Interviewer: The target is the ribonuclease VapC from Actinomycetes: MVHHESCTRLAPTFRQRHRSPAARESRRLDVIYLDSGVLIYSTELDGDVGNAVRQRLAESSDQQFCISPLVVMECLVKPMRDHDYRLQDHYHRLFGQLERLPLEQDVFVRAAQLRADSGVGMQDAIHVAAAQRHDCGGLWTTDARLAKQYPGFAHNVLV

The starting minibinder is: MRRRRRARRLLRNFKVIFLLLIYNDDARDFVYKAYERTMKELKALGGVDFEKEVREIIDKYKQ

Co-folded model of the target and the binder:
């Protein structure tokens, strides 16, 4: 029980905080947040590991996928470094077809709490916080460690 | 109503999956698998021939 819900909880804060689409009523069980590894492995990684991601994607149906500006940034680093303009254009077409979750201050505050609780890395904390804040039903990743840290929410698509 | 909403979601899902797969040279079999699954689910909804809409997605985003 935290004291930030002081004696004024019912007066000034209930209108503002209750306008937030809190988790229960707004849960979007069919919405899956993709971390950048899923996009990068499917798009760029040849061989069995990339094929495992592509297989998992090909098996999906009736799901909606989303990303955040952090995923956009992470996907574009290497293509920009390599001056690979065709891959950059492809990623932009892909991003245009995905829901893009905003990263507002409350996502970063949540990410700070996640890092404080578990020591999770900064980028992963932001991914998880974004997916949670926007009521995603889950998060797909290629990082087995992240999947183990958030069981039942983060899922390793590499099996 | 519920059928139409589900069909639009399946088409949107296929478009995203197609784009996630198509850049990689070895993805042909996975694209075909995604196409078959999408068509099977769309056919199960009945009523409308969605093959043209799925083909338009492929034609638009194929590079």
């Amino acid at each position: 029980m935290v004291h930030h819900e002081s004696c004024t909880r019912l007066a000034p804060t209930f209108r503002q905080r209750h306008r937030s689409p809190a988790a229960r009523e707004s849960r979007r069980l069919d919405v899956i947040y993709l971390d950048s590894g899923v996009l990068i492995y499917s798009t760029e990684l040849d061989g069995d590991v990339g094929n495992a991601v592509r297989q998992r994607l090909a098996e999906s149906s009736d799901q909606q996928f989303c990303i955040s500006p952090l995923v956009v940034m992470e996907c574009l680093v290497k293509p920009m470094r390599d001056h690979d303009y065709r891959l950059q254009d492809h990623y932009h077409r892909l991003f245009g077809q995905l829901e893009r979750l905003p990263l507002e201050q409350d996502v970063f505050v949540r990410a700070a709490q996640l890092r404080a609780d578990s020591g999770v890395g900064m980028q992963d904390a932001i991914h998880v916080a974004a997916a949670q804040r926007h009521d995603c039903g889950g998060l797909w990743t290629t990082d087995a460690r992240l999947a183990k840290q958030y069981p039942g929410f983060a899922h390793n698509v590499l099996v | 109503m519920r059928r139409r909403r589900r069909a639009r979601r399946l088409l949107r899902n296929f478009k995203v999956i197609f784009l996630l797969l198509i850049y990689n040279d070895d993805a042909r079999d996975f694209v075909y698998k995604a196409y078959e699954r999408t068509m099977k689910e769309l056919k199960a909804l009945g009523g409308v021939d969605f093959e043209k809409e799925v083909r338009e997605i492929i034609d638009k985003y194929k590079q």

Designer: All structures and changes in binding described here are predicted, not measured.

Interviewer: The first round puts tyrosine in place of the binder's Ile17 and isoleucine in place of Leu20. Does this variant retain less affinity than the reference, our starting design?

Designer: Yes, far less is predicted. Both sit in the first helix. Tyr17 keeps the target's Leu57 but trades Phe65 for Ala58. Ile20 gives up contact with the target's Leu39 and Leu57, and a backbone hydrogen bond to Ser42. Either new shape could fit this hydrophobic patch poorly.

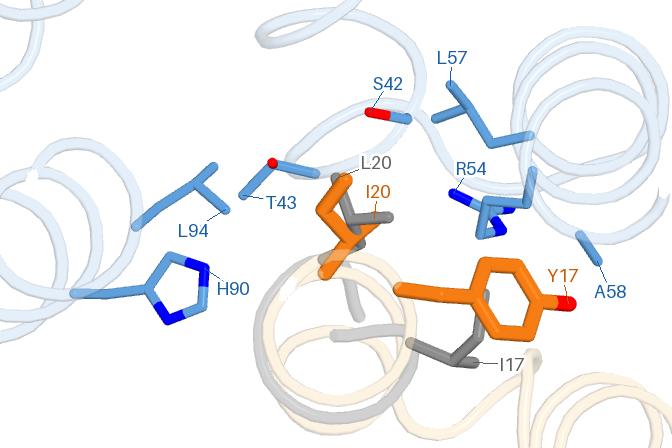
Tyr17 and Ile20 near the target's Ser42, Leu57 and Leu94, with old side chains gray, new ones orange and target residues blue. Only one of the repeated predictions is pictured each time, with dashes for its possible hydrogen bonds; a bond that most other predictions lack is treated as absent in the text.

Interviewer: How would you categorise isoleucine in place of the binder's Val16?

Designer: Affinity-neutral in the prediction, so the reference stays. The larger side chain still rests against the target's Gln97 and Leu98, though it leaves Phe65. An extra carbon appears to add nothing.

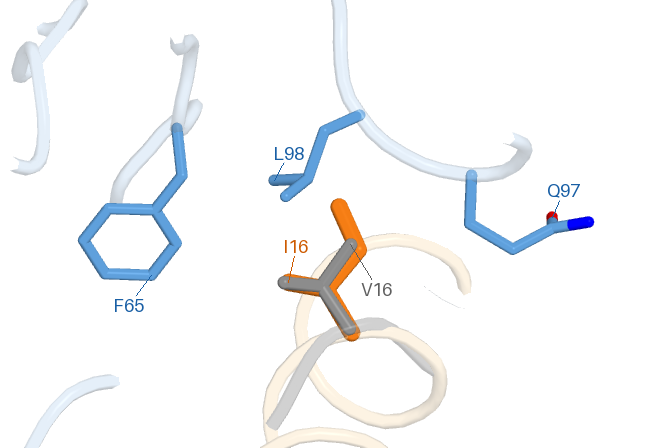
Isoleucine replacing Val16, with the target's Phe65, Gln97 and Leu98.

Interviewer: With glutamate in place of the binder's Leu20 and glutamine in place of Asn24, is binding stronger or weaker?

Designer: Much weaker, as modelled. In the loop after the first helix, Gln24 keeps the hydrogen bond to the target's Asp46 and adds one to Thr43's backbone. Glu20 lies among the target's Leu39, Leu57 and Leu94. Burying a charge there is the likely cost, though the pairing prevents certainty.

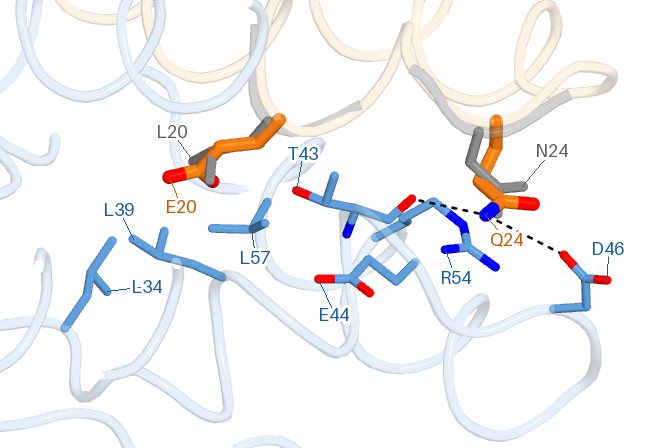
Glu20 and Gln24, with the target's Leu39, Thr43, Asp46 and Leu57.

Interviewer: What would you expect from lysine in place of the binder's Tyr23?

Designer: Probably weaker binding. This loop tyrosine lies against the target's Thr43, Arg86, Leu87 and His90, and hydrogen-bonds to Arg86. Lysine holds only Thr43 and His90, presumably because a thin chain cannot cover the same surface as a ring.

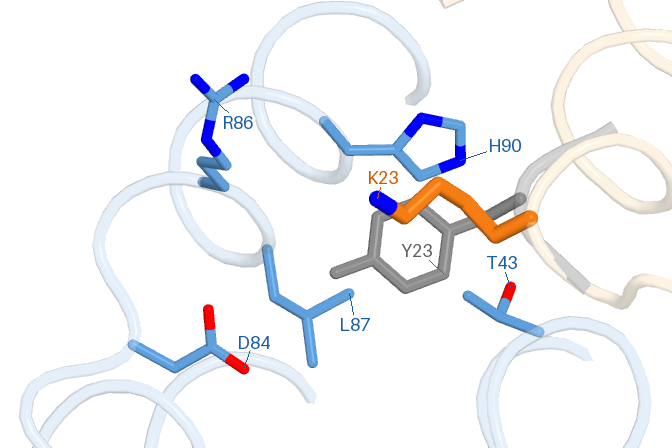
Lysine replacing Tyr23, with the target's Thr43, Arg86, Leu87 and His90.

Interviewer: Take lysine in place of the binder's Arg6, with tyrosine in place of Ile17. Does that raise, lower or preserve binding?

Designer: It lowers predicted binding sharply. Lys6, early in the first helix, loses the salt bridge to the target's Asp62. Tyr17 touches the target's Leu57, Ser60 and Phe65. Both designs containing Tyr17 fare badly, suggesting the ring is too bulky, although it never appears alone.

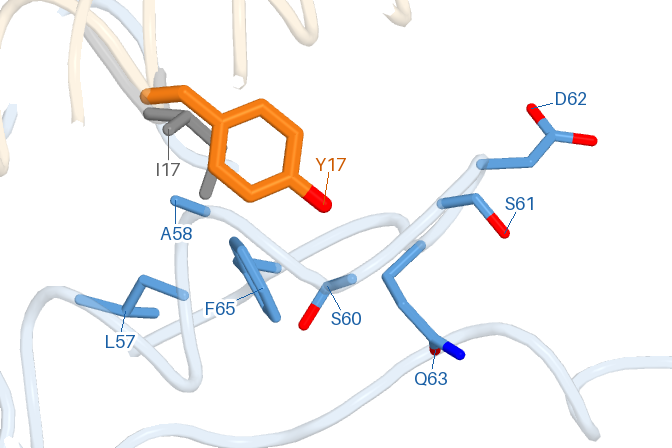
Tyrosine replacing Ile17, with the target's Leu57, Ser60 and Phe65.

Interviewer: Does the binder lose affinity with alanine in place of Arg9?

Designer: No, computed affinity is preserved. Salt bridges from this first-helix position to the target's Asp30 and Asp62 disappear, as does the one from the binder's Arg6. Water may compensate for such charge pairs, leaving them little to contribute.

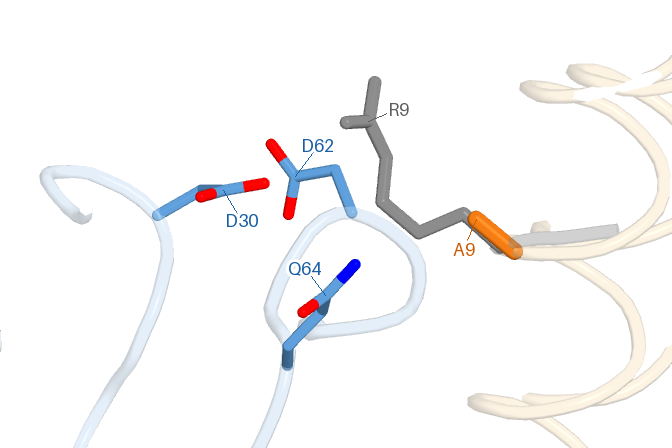
Alanine replacing Arg9, with the target's Asp30, Asp62 and Gln64.

Interviewer: Is less affinity retained with isoleucine in place of the binder's Leu10 and glutamate in place of Lys15?

Designer: No, about the same is predicted. Ile10 loses contact with the target's Asp62, while Glu15 still touches the target's Gln97 without the hydrogen bond. Both first-helix contacts look dispensable.

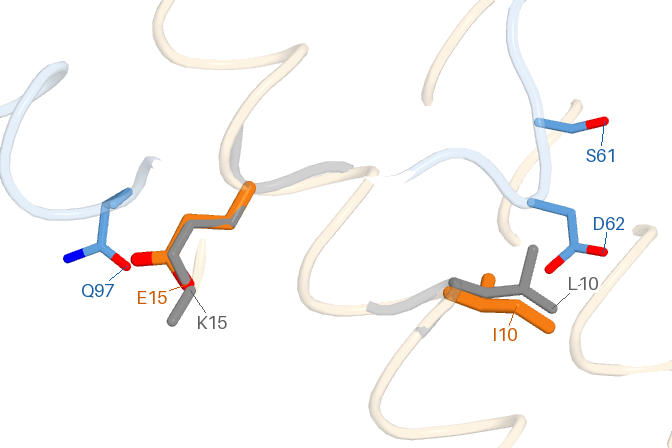
Ile10 and Glu15, with the target's Ser61, Asp62 and Gln97.

Interviewer: Which category fits methionine in place of the binder's Gln63?

Designer: Affinity-neutral, by the prediction. This terminal glutamine only grazes the target's Arg93, and methionine finds no lasting partner, so little seems at stake.

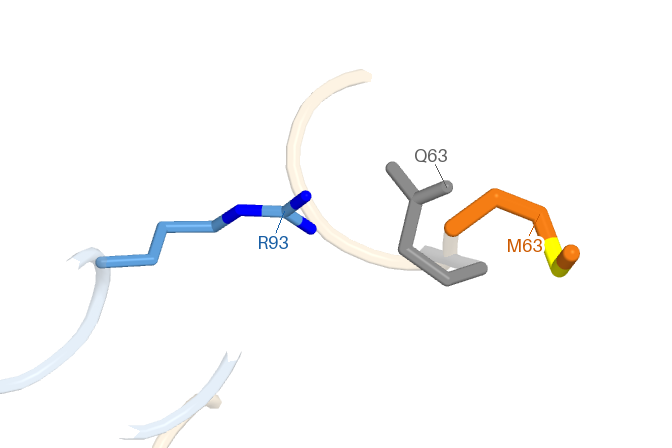
Methionine replacing the binder's Gln63, with the target's Arg93.

Interviewer: Stronger or weaker with alanine in place of the binder's Tyr23 and asparagine in place of Glu41?

Designer: Weaker, as computed. Asn41, in the second helix, gains a hydrogen bond to the target's Ser61, but Ala23 reaches only the target's His90. Together with the lysine result, this points to the missing ring and hydroxyl, though Asn41 may contribute.

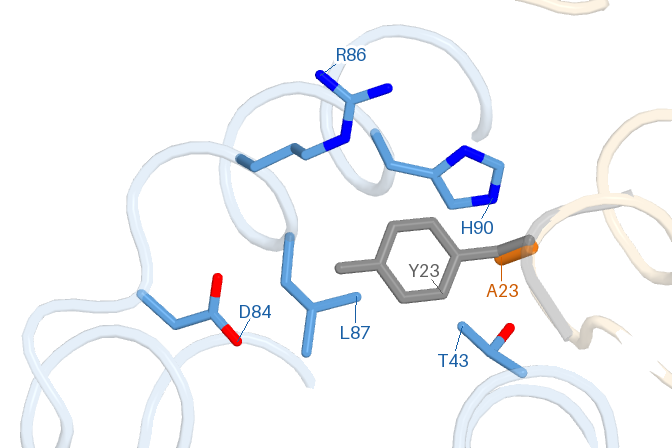
Alanine replacing Tyr23, with the target's Thr43, Arg86, Leu87 and His90.

Interviewer: What should serine in place of the binder's Asn24 and arginine in place of Lys33 do to binding?

Designer: Probably nothing. Ser24 keeps the hydrogen bond to the target's Asp46 and adds one to Arg54. Arg33, in the second helix, still bonds to the target's Gln55 but leaves Ala58. Each seems to do roughly its predecessor's job.

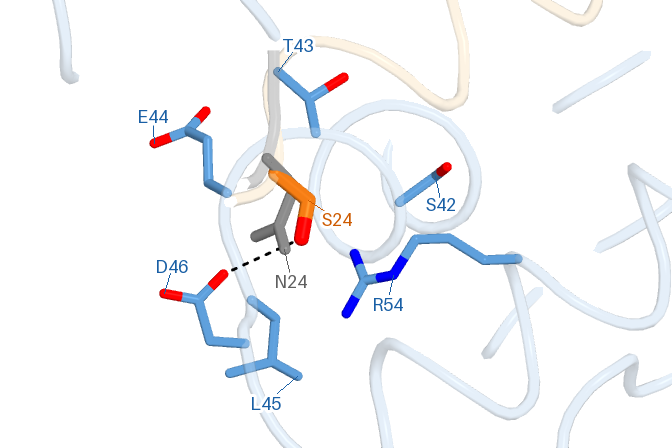
Serine replacing Asn24, with the target's Asp46 and Arg54.

Interviewer: Does lysine in place of the binder's Leu21 raise, lower or preserve binding?

Designer: The prediction drops steeply. Late in the first helix, leucine leans on the target's Arg54, whereas lysine makes no stable contact. I infer that a nonpolar side chain suits the arginine's hydrocarbon stem, while another positive charge is repelled.

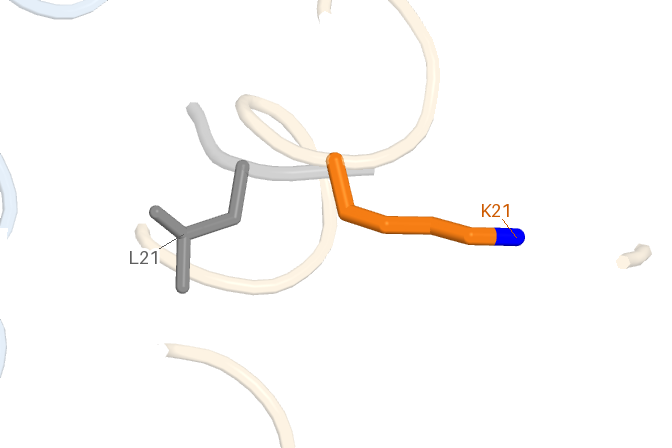
Lysine replacing Leu21, with the old binder laid onto the new pose and no target residue close enough to draw.

Interviewer: Is affinity lost with arginine in place of the binder's Phe30?

Designer: Yes, a loss is predicted. The second-helix ring covers the target's Asn51, Arg54 and Gln55. Arginine still meets the first two and hydrogen-bonds to Gln55, but probably pays for removing a flat surface and bringing positive charge beside Arg54.

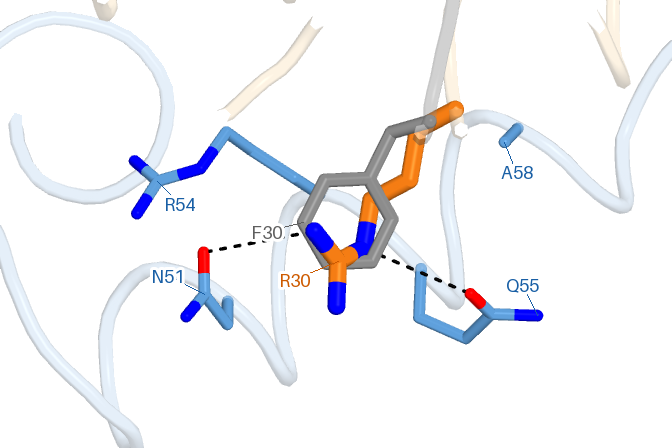
Arginine replacing Phe30, with the target's Asn51, Arg54 and Gln55.

Interviewer: Does the binder retain less affinity with alanine in place of Leu20 and aspartate in place of Glu56?

Designer: No, the modelled affinity is about equal. Position 56, in the third helix, has no steady contact either way. Ala20 keeps the backbone bond to the target's Ser42 but loses Leu39, Leu57 and Leu94. The contacts don't explain why that costs so little.

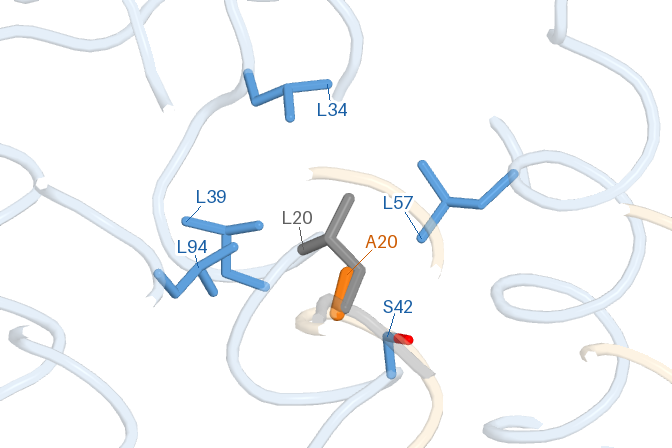
Alanine replacing Leu20, with the target's Leu39, Ser42, Leu57 and Leu94.

Interviewer: How do you classify tyrosine in place of the binder's Phe30?

Designer: As affinity-neutral in the model, so the starting design remains the reference. Tyrosine covers the same target residues, Asn51, Arg54 and Gln55, which suggests the ring is what counts.

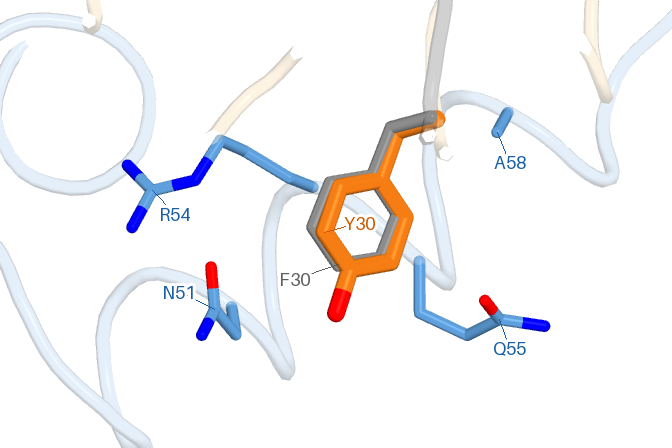
Tyrosine replacing Phe30, with the target's Asn51, Arg54 and Gln55.

Interviewer: Stronger or weaker with glutamine in place of the binder's Asn13 and histidine in place of Asn24?

Designer: Stronger in the prediction, and this becomes the reference. Gln13, in the first helix, keeps the hydrogen bond to the target's Gln63 backbone, adds one to Ser60's backbone and reaches Phe65. His24 keeps the target's Asp46 and Arg54 while adding Thr43. Greater reach may help at either site, but I cannot divide the credit. The binder's salt bridges to the target's Asp62 vanish, again suggesting they matter little.

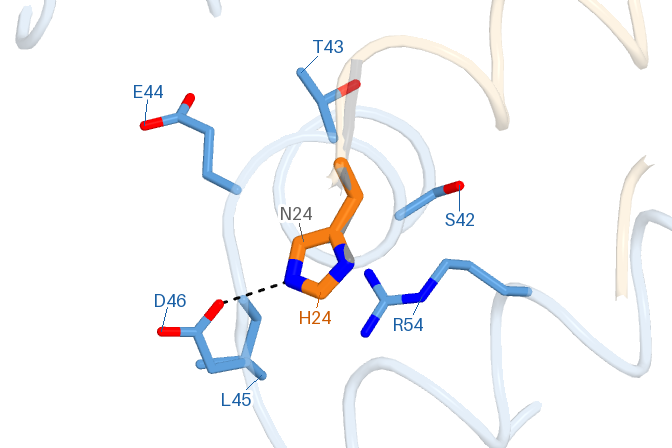
Histidine replacing Asn24, with the target's Thr43, Asp46 and Arg54.

Interviewer: What do you expect from tyrosine in place of the binder's Thr38 and lysine in place of Tyr61?

Designer: Probably much weaker binding. Lys61, in the third helix, loses a hydrogen bond to the target's Gln97, but earlier variants shed that harmlessly. Tyr38, in the second helix, bonds to the target's Ser60 backbone, while the binder's Gln13 and Ile17 lose their hold on Ser60. Crowding is plausible, though either substitution could be responsible.

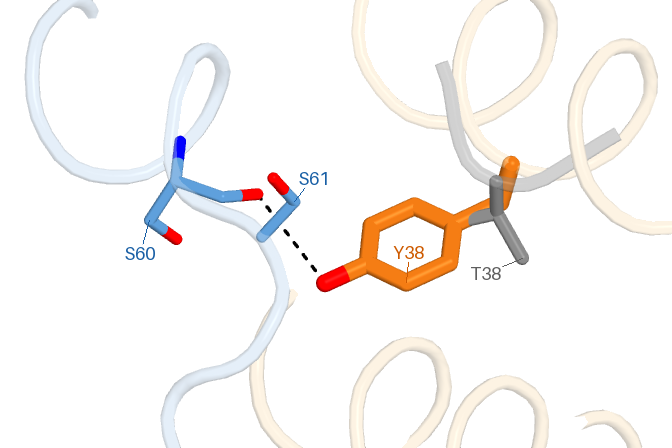
Tyrosine replacing Thr38, with the target's Ser60 and Ser61.

Interviewer: Does methionine in place of the binder's Glu51 raise, lower or preserve binding?

Designer: It raises predicted binding, so it joins Gln13 and His24 in the reference. Neither side chain at this third-helix position steadily touches the target, so the contacts offer no explanation. An effect on the binder's own fold is possible.

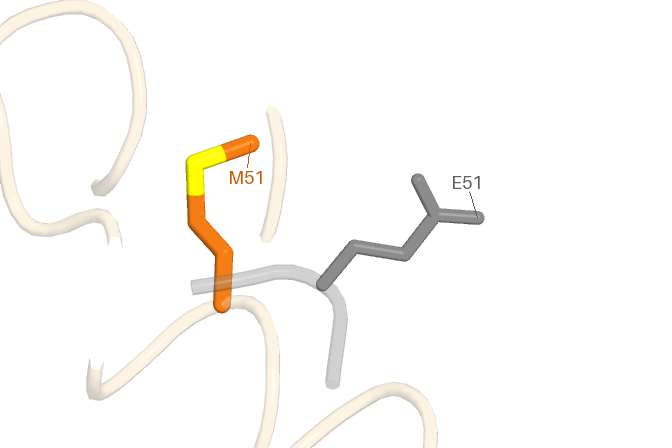
Methionine replacing Glu51, with no target residue close enough to draw.

Interviewer: Does the binder lose affinity with glutamate in place of Lys33?

Designer: Yes, according to the prediction. Lysine lies along the target's Gln55, Ala58 and Glu59, and glutamate holds none of them. It is shorter and likely repelled by Glu59, which fits arginine being tolerated earlier.

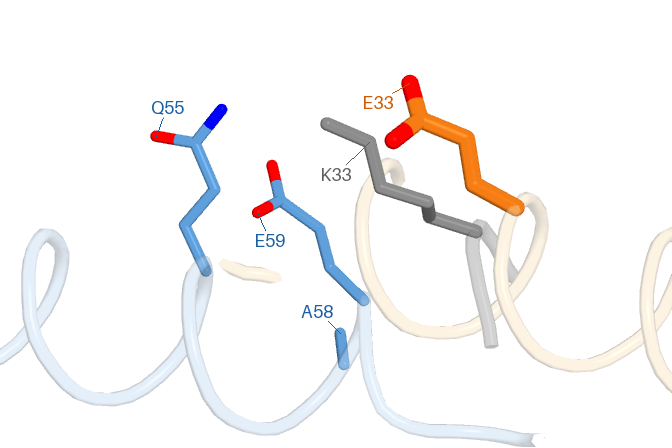
Glutamate replacing Lys33, with the target's Gln55, Ala58 and Glu59.

Interviewer: Is less affinity retained with alanine in place of both Arg9 and Leu20 in the binder?

Designer: No, about the same is computed, and the reference stays. Ala9 forms a backbone hydrogen bond to the target's Gln64, which arginine rested against. Ala20 keeps its bond to the target's Ser42 but leaves Leu39, Leu57, Phe65 and Leu94. Once more, a small residue seems acceptable there.

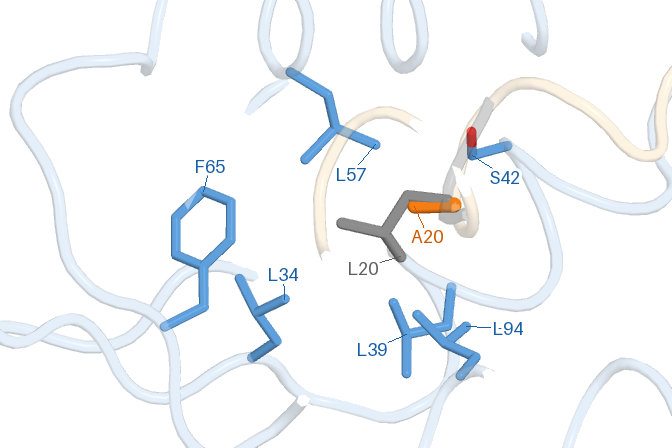
Alanine replacing Leu20, with the target's Leu39, Ser42, Leu57, Phe65 and Leu94.

Interviewer: Which design is best overall?

Designer: The one carrying Gln13, His24 and Met51, predicted to bind far better than the start: MRRRRRARRLLRQFKVIFLLLIYHDDARDFVYKAYERTMKELKALGGVDFMKEVREIIDKYKQ

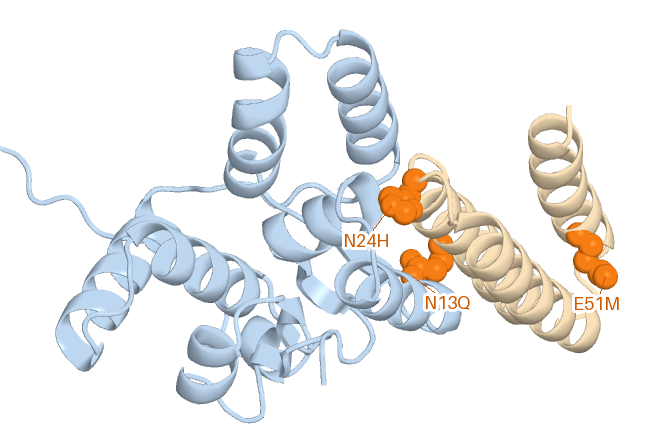
The final complex, with the target pale blue, the binder pale orange and side chains that differ from the start as orange spheres.

Interviewer: What does this target want from a binder?

Designer: The predictions favor nonpolar and aromatic side chains around the target's Arg54: leucine at binder position 21 and phenylalanine or tyrosine at 30. They favor tyrosine at 23, against the target's Arg86 and His90, and lysine or arginine at 33. Along the target's hydrophobic patch, they favor valine or isoleucine at 16, isoleucine at 17, and leucine or alanine at 20. Glutamine at 13 and histidine at 24, hydrogen-bonding to the target's Ser60 and Gln63 backbones and to Asp46, are favored as a pair. Methionine at 51 helps for unclear reasons, while salt bridges to the target's Asp62 appear optional.

They disfavor positive charge at binder positions 21 and 30, negative charge at 33, and losing the ring at 23. On evidence from paired substitutions only, they also argue against tyrosine at 17, glutamate or possibly isoleucine at 20, and tyrosine at 38 combined with lysine at 61.